Engineer: The target is a DUF2811 domain-containing protein from Cyanophyceae: MQLNVSVLAEIPEDLHNALNGFLETHPTWDQDRMYAAALSLFLLQNGQKEGDQTPSRIYLDTLFDYAR

The starting minibinder is: SNGEILSKKEIKEDDKYILEYILAFIDGDKEFMATVSKKELIERMERLKPYGTEDQKKSIDEYIKYLKSGETPTRSAAVNATEALTAIVEGAQ

This is the structural model for those sequences.
Amino acid sequence: MQLNVSVLAEIPEDLHNALNGFLETHPTWDQDRMYAAALSLFLLQNGQKEGDQTPSRIYLDTLFDYAR
Amino acid sequence: SNGEILSKKEIKEDDKYILEYILAFIDGDKEFMATVSKKELIERMERLKPYGTEDQKKSIDEYIKYLKSGETPTRSAAVNATEALTAIVEGAQ
């Protein structure tokens, strides 16, 4: 069972416009998928907790098992 | 690889195989890593390179260099290869 949360965050307008442009040209992506992939990748790059496989699992699911 | 054409399914299978290894490296899952043939891993990476941009090929080649030498990849090299493989599979749709 997968539980989701909603988060309110402010991002620069130019970044939001770039995201919308990307989504318009990549129909297999949506905003939720993009944020999950991007956050997972950031945590993979900057994480210090070996053995915590959550970002890796989410990243793989986002790429290959996207069945929302 | 030289003129080999992969189906979309074959690209996804090779990409997922490689990503599972690289992400296991990032996670420190040495038990899983030990189950993977480095020769097979390199062969799959070489098959996918033609589908990448020049920068993506460089990222893939850097990771292959670590595999061949036995040196431990940097975290940056692993993430760069992950990004390249992601772009390749998404281009295959």

Analyst: All the structures and binding effects we discuss are computed predictions, not measurements.

Engineer: The first step changes the binder's L to Q at position 23. Is that a gain-of-affinity swap?

Analyst: No, it reduces predicted affinity, so the start remains the incumbent. L23, in the binder's helix 1, rests against target L44, S56 and L60. The variant can't be placed reliably, but a polar amide probably suits those two leucines poorly.

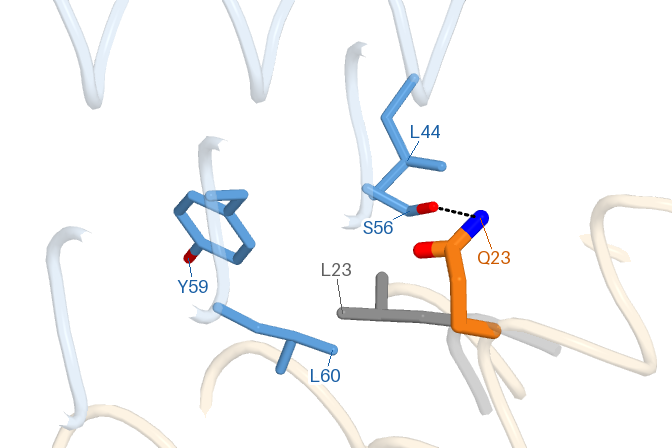
L to Q at binder position 23, with the old side chain gray, the new one orange, and target L44, S56, Y59 and L60 blue. Here and below, any dashes link polar atoms that lie close in one sampled model; the description keeps to bonds found in a majority of the models.

Engineer: Does K to Y at position 16 weaken or strengthen the association?

Analyst: It's predicted to do neither, and lysine stays. K16, also in helix 1, lies against target F64. An aromatic ring might replace that contact, but the variant's geometry is uncertain.

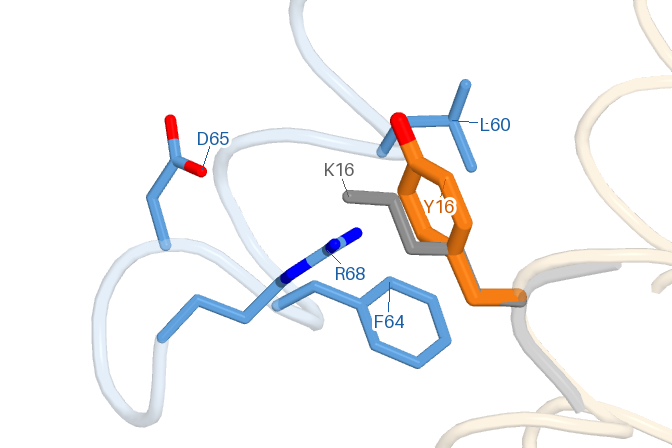
K to Y at binder position 16, with target L60, F64, D65 and R68.

Engineer: Is binding impaired by V to I at position 79?

Analyst: Not at all; predicted binding is enhanced, making this the incumbent. In the binder's helix 5, valine touches target Q45, while isoleucine reaches target L44 too. Its extra carbon plausibly buries more hydrophobic surface.

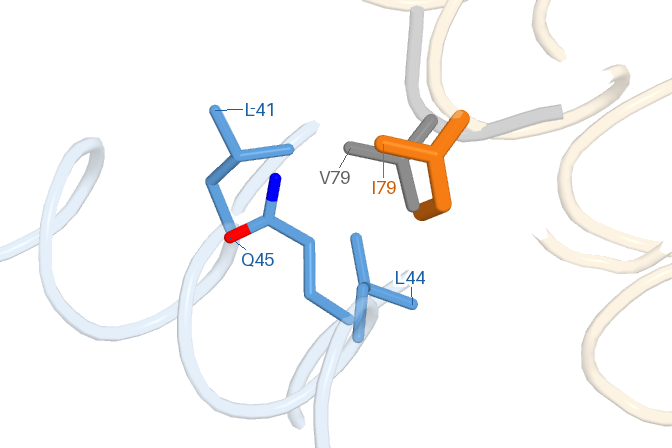
V to I at binder position 79, with target L41, L44 and Q45.

Engineer: Does D to R at position 27 make the association less stable?

Analyst: Yes, the modelled association becomes less stable, so aspartate stays. Binder D27 sits in helix 1, touching target Q53 and hydrogen-bonding to target S56. Arginine's placement is unclear, but a long, positive side chain is unlikely to reproduce a short carboxylate's bond.

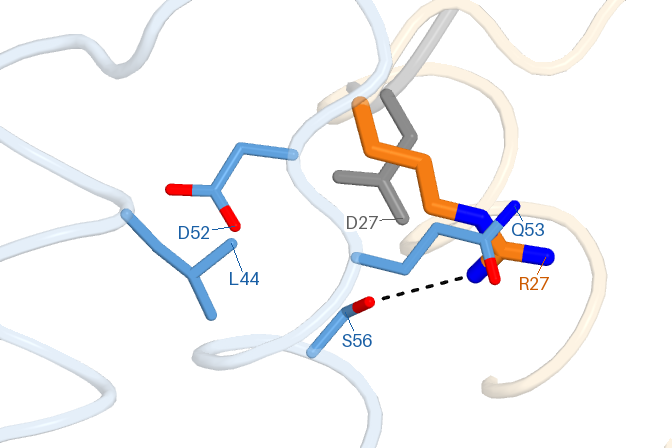
D to R at binder position 27, with target L44, D52, Q53 and S56.

Engineer: Would D to R at position 29 tighten or loosen the grip?

Analyst: Loosen it greatly, by prediction, so the incumbent stands. This binder loop aspartate hydrogen-bonds to target Q53 in the starting design but only grazes it in the incumbent. That faint contact doesn't explain such a large loss, and the variant has no dependable structure.

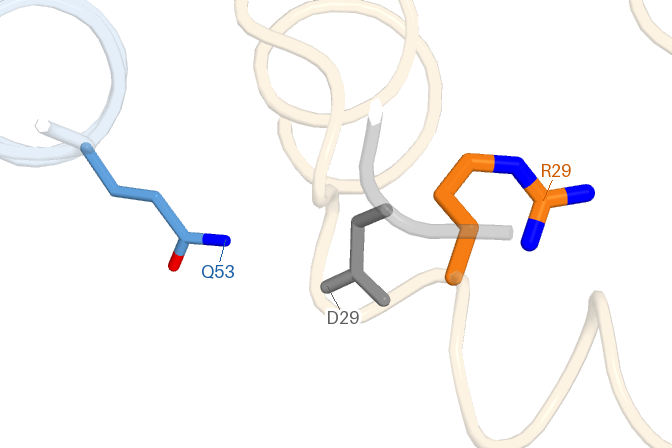
D to R at binder position 29, overlaid on the earlier design's pose, with target Q53.

Engineer: Does E to D at position 83 gain affinity?

Analyst: No, computed affinity falls, and glutamate stays. From helix 5, binder E83 leans on target L41. Aspartate keeps the charge but is a carbon shorter, so lost reach may be responsible, though its position is unresolved.

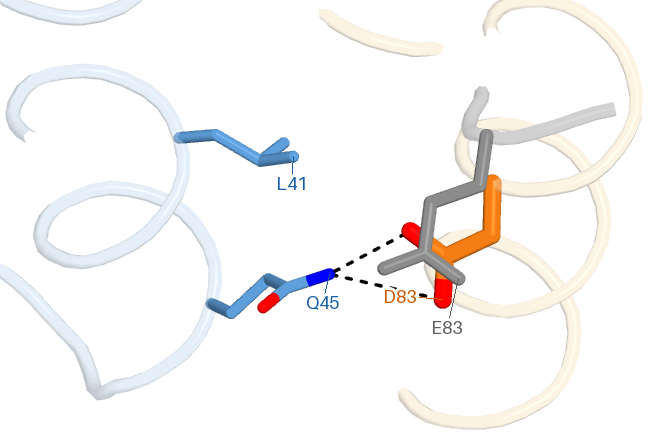
E to D at binder position 83, with target L41 and Q45.

Engineer: Does K to R at position 16 weaken or strengthen the association?

Analyst: It strengthens the predicted association and joins the incumbent. Arginine keeps the contact with target F64 and adds a salt bridge to target D65. Lysine is positive too, so the benefit probably comes from arginine's reach and broad charged tip.

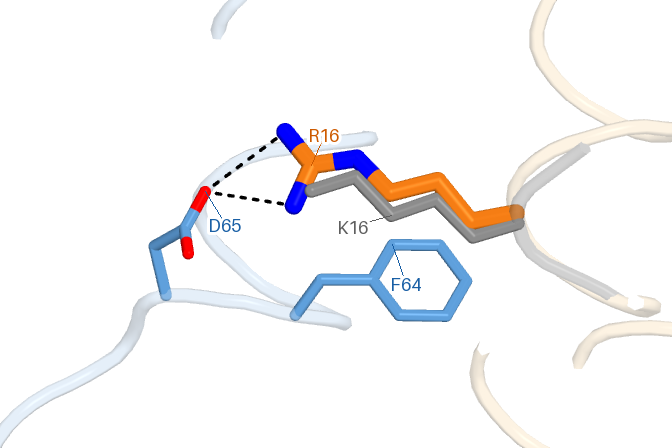
K to R at binder position 16, with target F64 and D65.

Engineer: Is binding impaired by E to I at position 90?

Analyst: No, it's enhanced in the prediction, and the swap carries forward. In helix 5, glutamate touches and hydrogen-bonds to target W29 and forms a salt bridge with target R33. Isoleucine keeps only the packing against W29, suggesting that a nonpolar partner for that ring outweighs the polar bonds.

Other shifts may contribute. Binder Q93 gains hydrogen bonds to target W29 and the backbone of target L63, and binder T86 settles against target Y59. Meanwhile, binder I79 loses target L44, and binder E83 loses target L41.

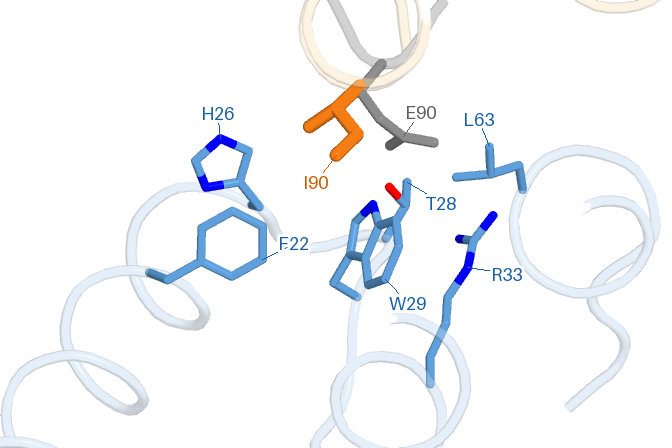
E to I at binder position 90, with target F22, H26, T28, W29, R33 and L63.

Engineer: This step combines K to R at position 12, D to G at position 15, L to A at position 19 and L to E at position 23. Would they tighten or loosen the grip?

Analyst: They're expected to loosen it sharply, and none is kept. Binder positions 12, 15 and 19, all in helix 1, contact target F64. Arginine and alanine maintain that contact, while glycine hardly does. Binder E23 meets target L44, Y59 and L60 and hydrogen-bonds to target S56, and binder T86 stops packing against Y59. Burying a charge, shrinking side chains and putting flexible glycine in a helix could all hurt, but this step can't separate them.

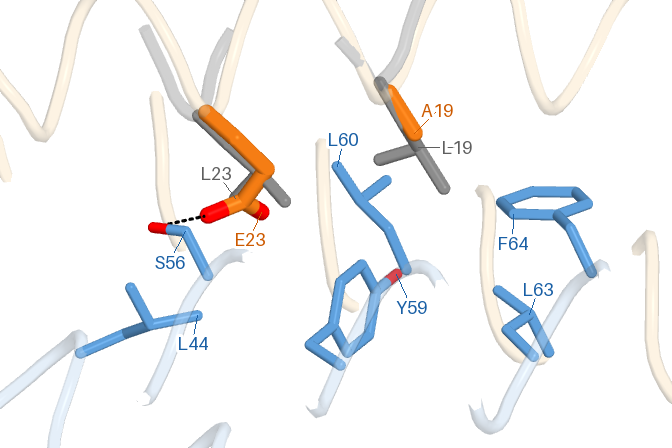
L to E at binder position 23 and L to A at position 19, with target L44, S56, Y59, L60, L63 and F64.

Engineer: Is V to L at position 89 a gain-of-affinity swap?

Analyst: No, predicted affinity drops steeply, so the incumbent holds. Either side chain touches target F64 from helix 5. Binder Q93 loses its hydrogen bond to the target's L63 backbone, while binder R16 gains a salt bridge to target D61. That trade doesn't clearly account for the size of the drop.

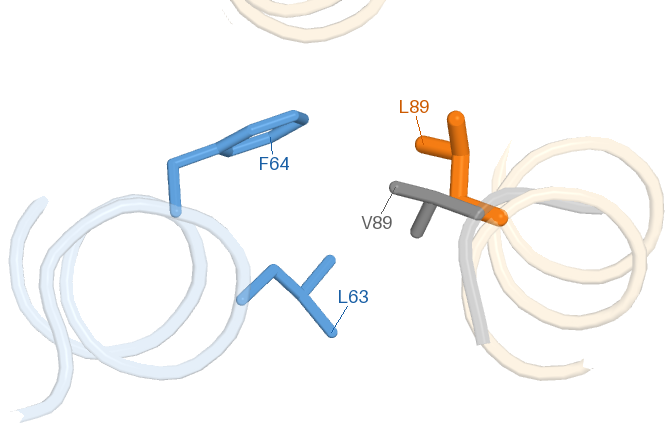
V to L at binder position 89, with target L63 and F64.

Engineer: Does L to E at position 23, on its own, weaken or strengthen the association?

Analyst: It greatly weakens the modelled association, and leucine stays. Glutamate still touches target L44 and L60 but trades target S56 for Y59, while binder T82 loses its contact with that tyrosine. Stripping water from a carboxylate among hydrophobic residues is probably costly, and this could explain much of the earlier combination's loss.

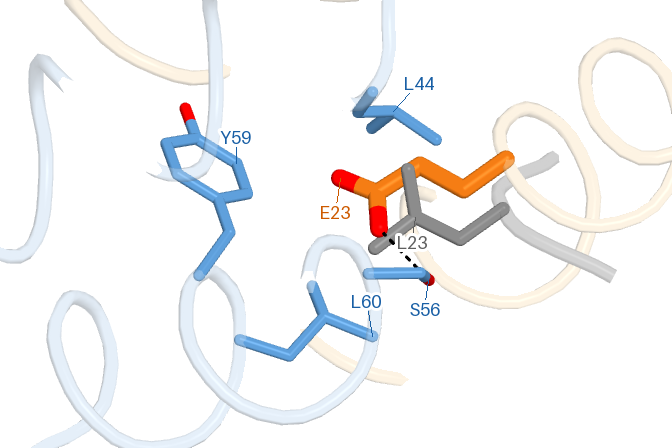
L to E at binder position 23, with target L44, S56, Y59 and L60.

Engineer: Is binding impaired by L to Y at position 23?

Analyst: Yes, predicted binding is severely impaired, so the swap is dropped. There's no trustworthy arrangement to inspect, but a rigid ring with a hydroxyl may not fit where leucine nestles among target L44, S56 and L60.

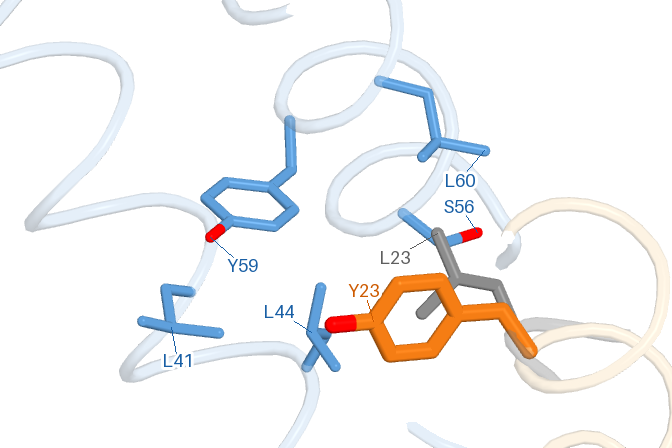
L to Y at binder position 23, with target L41, L44, S56, Y59 and L60.

Engineer: Does T to S at position 35 make the association less stable?

Analyst: No, computed stability is about the same, and threonine stays. Neither residue makes a lasting target contact from the binder's helix 2, so the missing methyl group probably matters little.

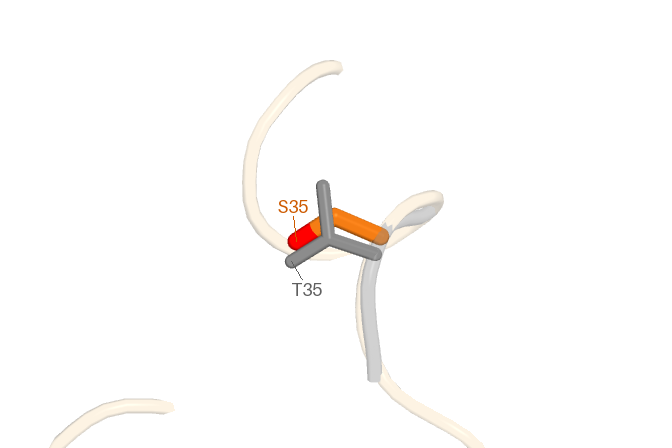
T to S at binder position 35, with no target residue near enough to draw.

Engineer: Take D to V at position 15, I to L at position 79, T to V at position 82 and V to L at position 89 together. Would they tighten or loosen the grip?

Analyst: Tighten it, by prediction, and all four enter the incumbent. Binder V15 keeps touching target F64 and binder V82 keeps target Y59, now offering those rings wholly nonpolar partners. Binder L79 reaches target L44 as well as Q45, and binder L89 reaches target L63 as well as F64. Better hydrophobic packing may outweigh the loss of binder T86's packing against target Y59 and binder Q93's bond to the target's L63 backbone.

No single swap can take the credit. L89 alone is strongly unfavorable, so either its effect depends on its neighbors or the others compensate.

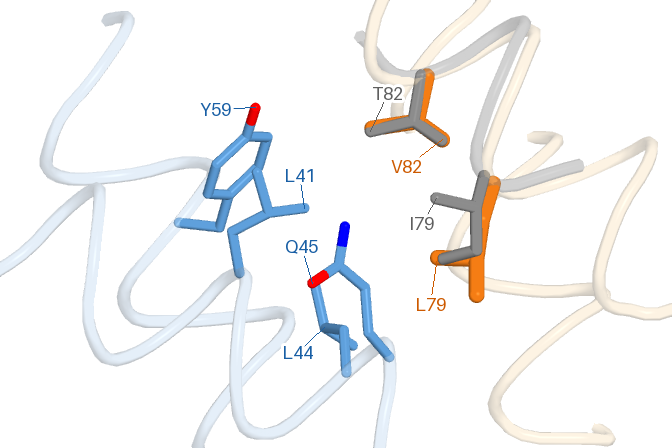
I to L at binder position 79 and T to V at position 82, with target L41, L44, Q45 and Y59.

Engineer: Does R to T at position 16 gain affinity?

Analyst: No, it greatly reduces predicted affinity, and arginine stays. Threonine still touches target F64, but it is short and uncharged, and the salt bridge to target D65 disappears. That loss is the likely cause.

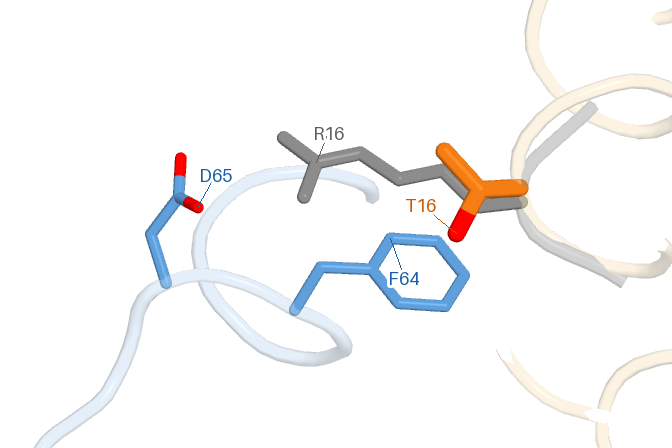
R to T at binder position 16, with target F64 and D65.

Engineer: Does L to F at position 19 weaken or strengthen the association?

Analyst: It weakens the computed association, leaving the incumbent unchanged. Leucine contacts target F64, while phenylalanine also reaches target Y59 and L63. The added contacts don't explain the decline, though the larger ring may crowd the site.

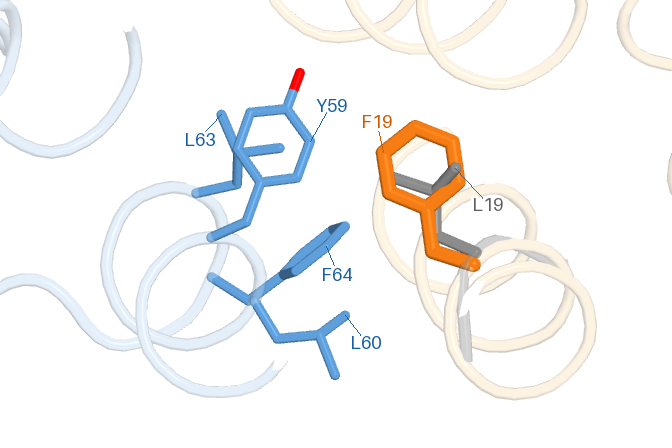
L to F at binder position 19, with target Y59, L60, L63 and F64.

Engineer: Is binding impaired by L to H at position 23?

Analyst: Yes, heavily impaired in the prediction, so leucine stays. Histidine retains target L44, S56 and L60, adds target Y59 and hydrogen-bonds to S56. Binder T86 regains packing against Y59, while binder E20 loses target L60. The new hydrogen bond apparently can't repay putting a polar ring in this largely hydrophobic spot.

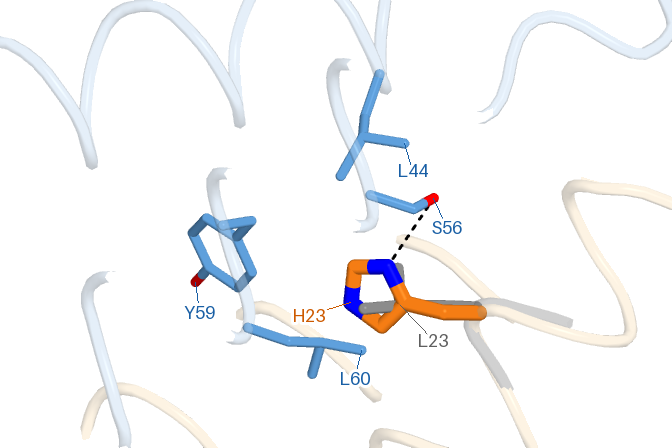
L to H at binder position 23, with target L44, S56, Y59 and L60.

Engineer: Which design comes out best overall?

Analyst: The incumbent carrying V15, R16, L79, V82, L89 and I90. It is predicted to bind far better than the start, with a confidently modelled interface. Its sequence is: SNGEILSKKEIKEDVRYILEYILAFIDGDKEFMATVSKKELIERMERLKPYGTEDQKKSIDEYIKYLKSGETPTRSAALNAVEALTAILIGAQ

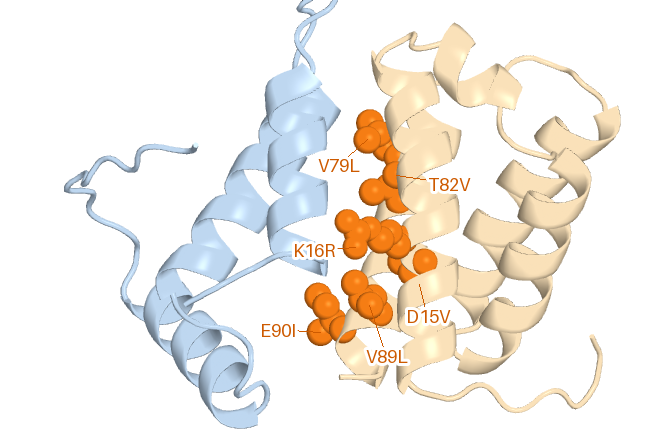
The final complex, with the target pale blue, the binder pale orange, and side chains that differ from the start as orange spheres.

Engineer: What does this target want from a binder?

Analyst: The predictions favor a hydrophobic face built from helices 1 and 5. Binder L23 sits against target L44 and L60, while binder V15, L19 and L89 gather around target F64. Binder L79 meets target L44 and Q45, binder V82 meets target Y59, and binder I90 meets target F22 and W29. The binder's V15, L79, V82 and L89 are supported only as a set.

Around that face, they favor binder R16 paired with target D65, binder D27 bonded to target S56, and the longer glutamate at binder position 83, which ends up hydrogen-bonding to target Q45.

On the binder, they disfavor polar, charged or aromatic replacements at position 23, phenylalanine at 19, threonine at 16, arginine in place of aspartate at 27 or 29, and leucine introduced alone at 89. Suitable shape and polarity appear to matter more than simply touching more of the target.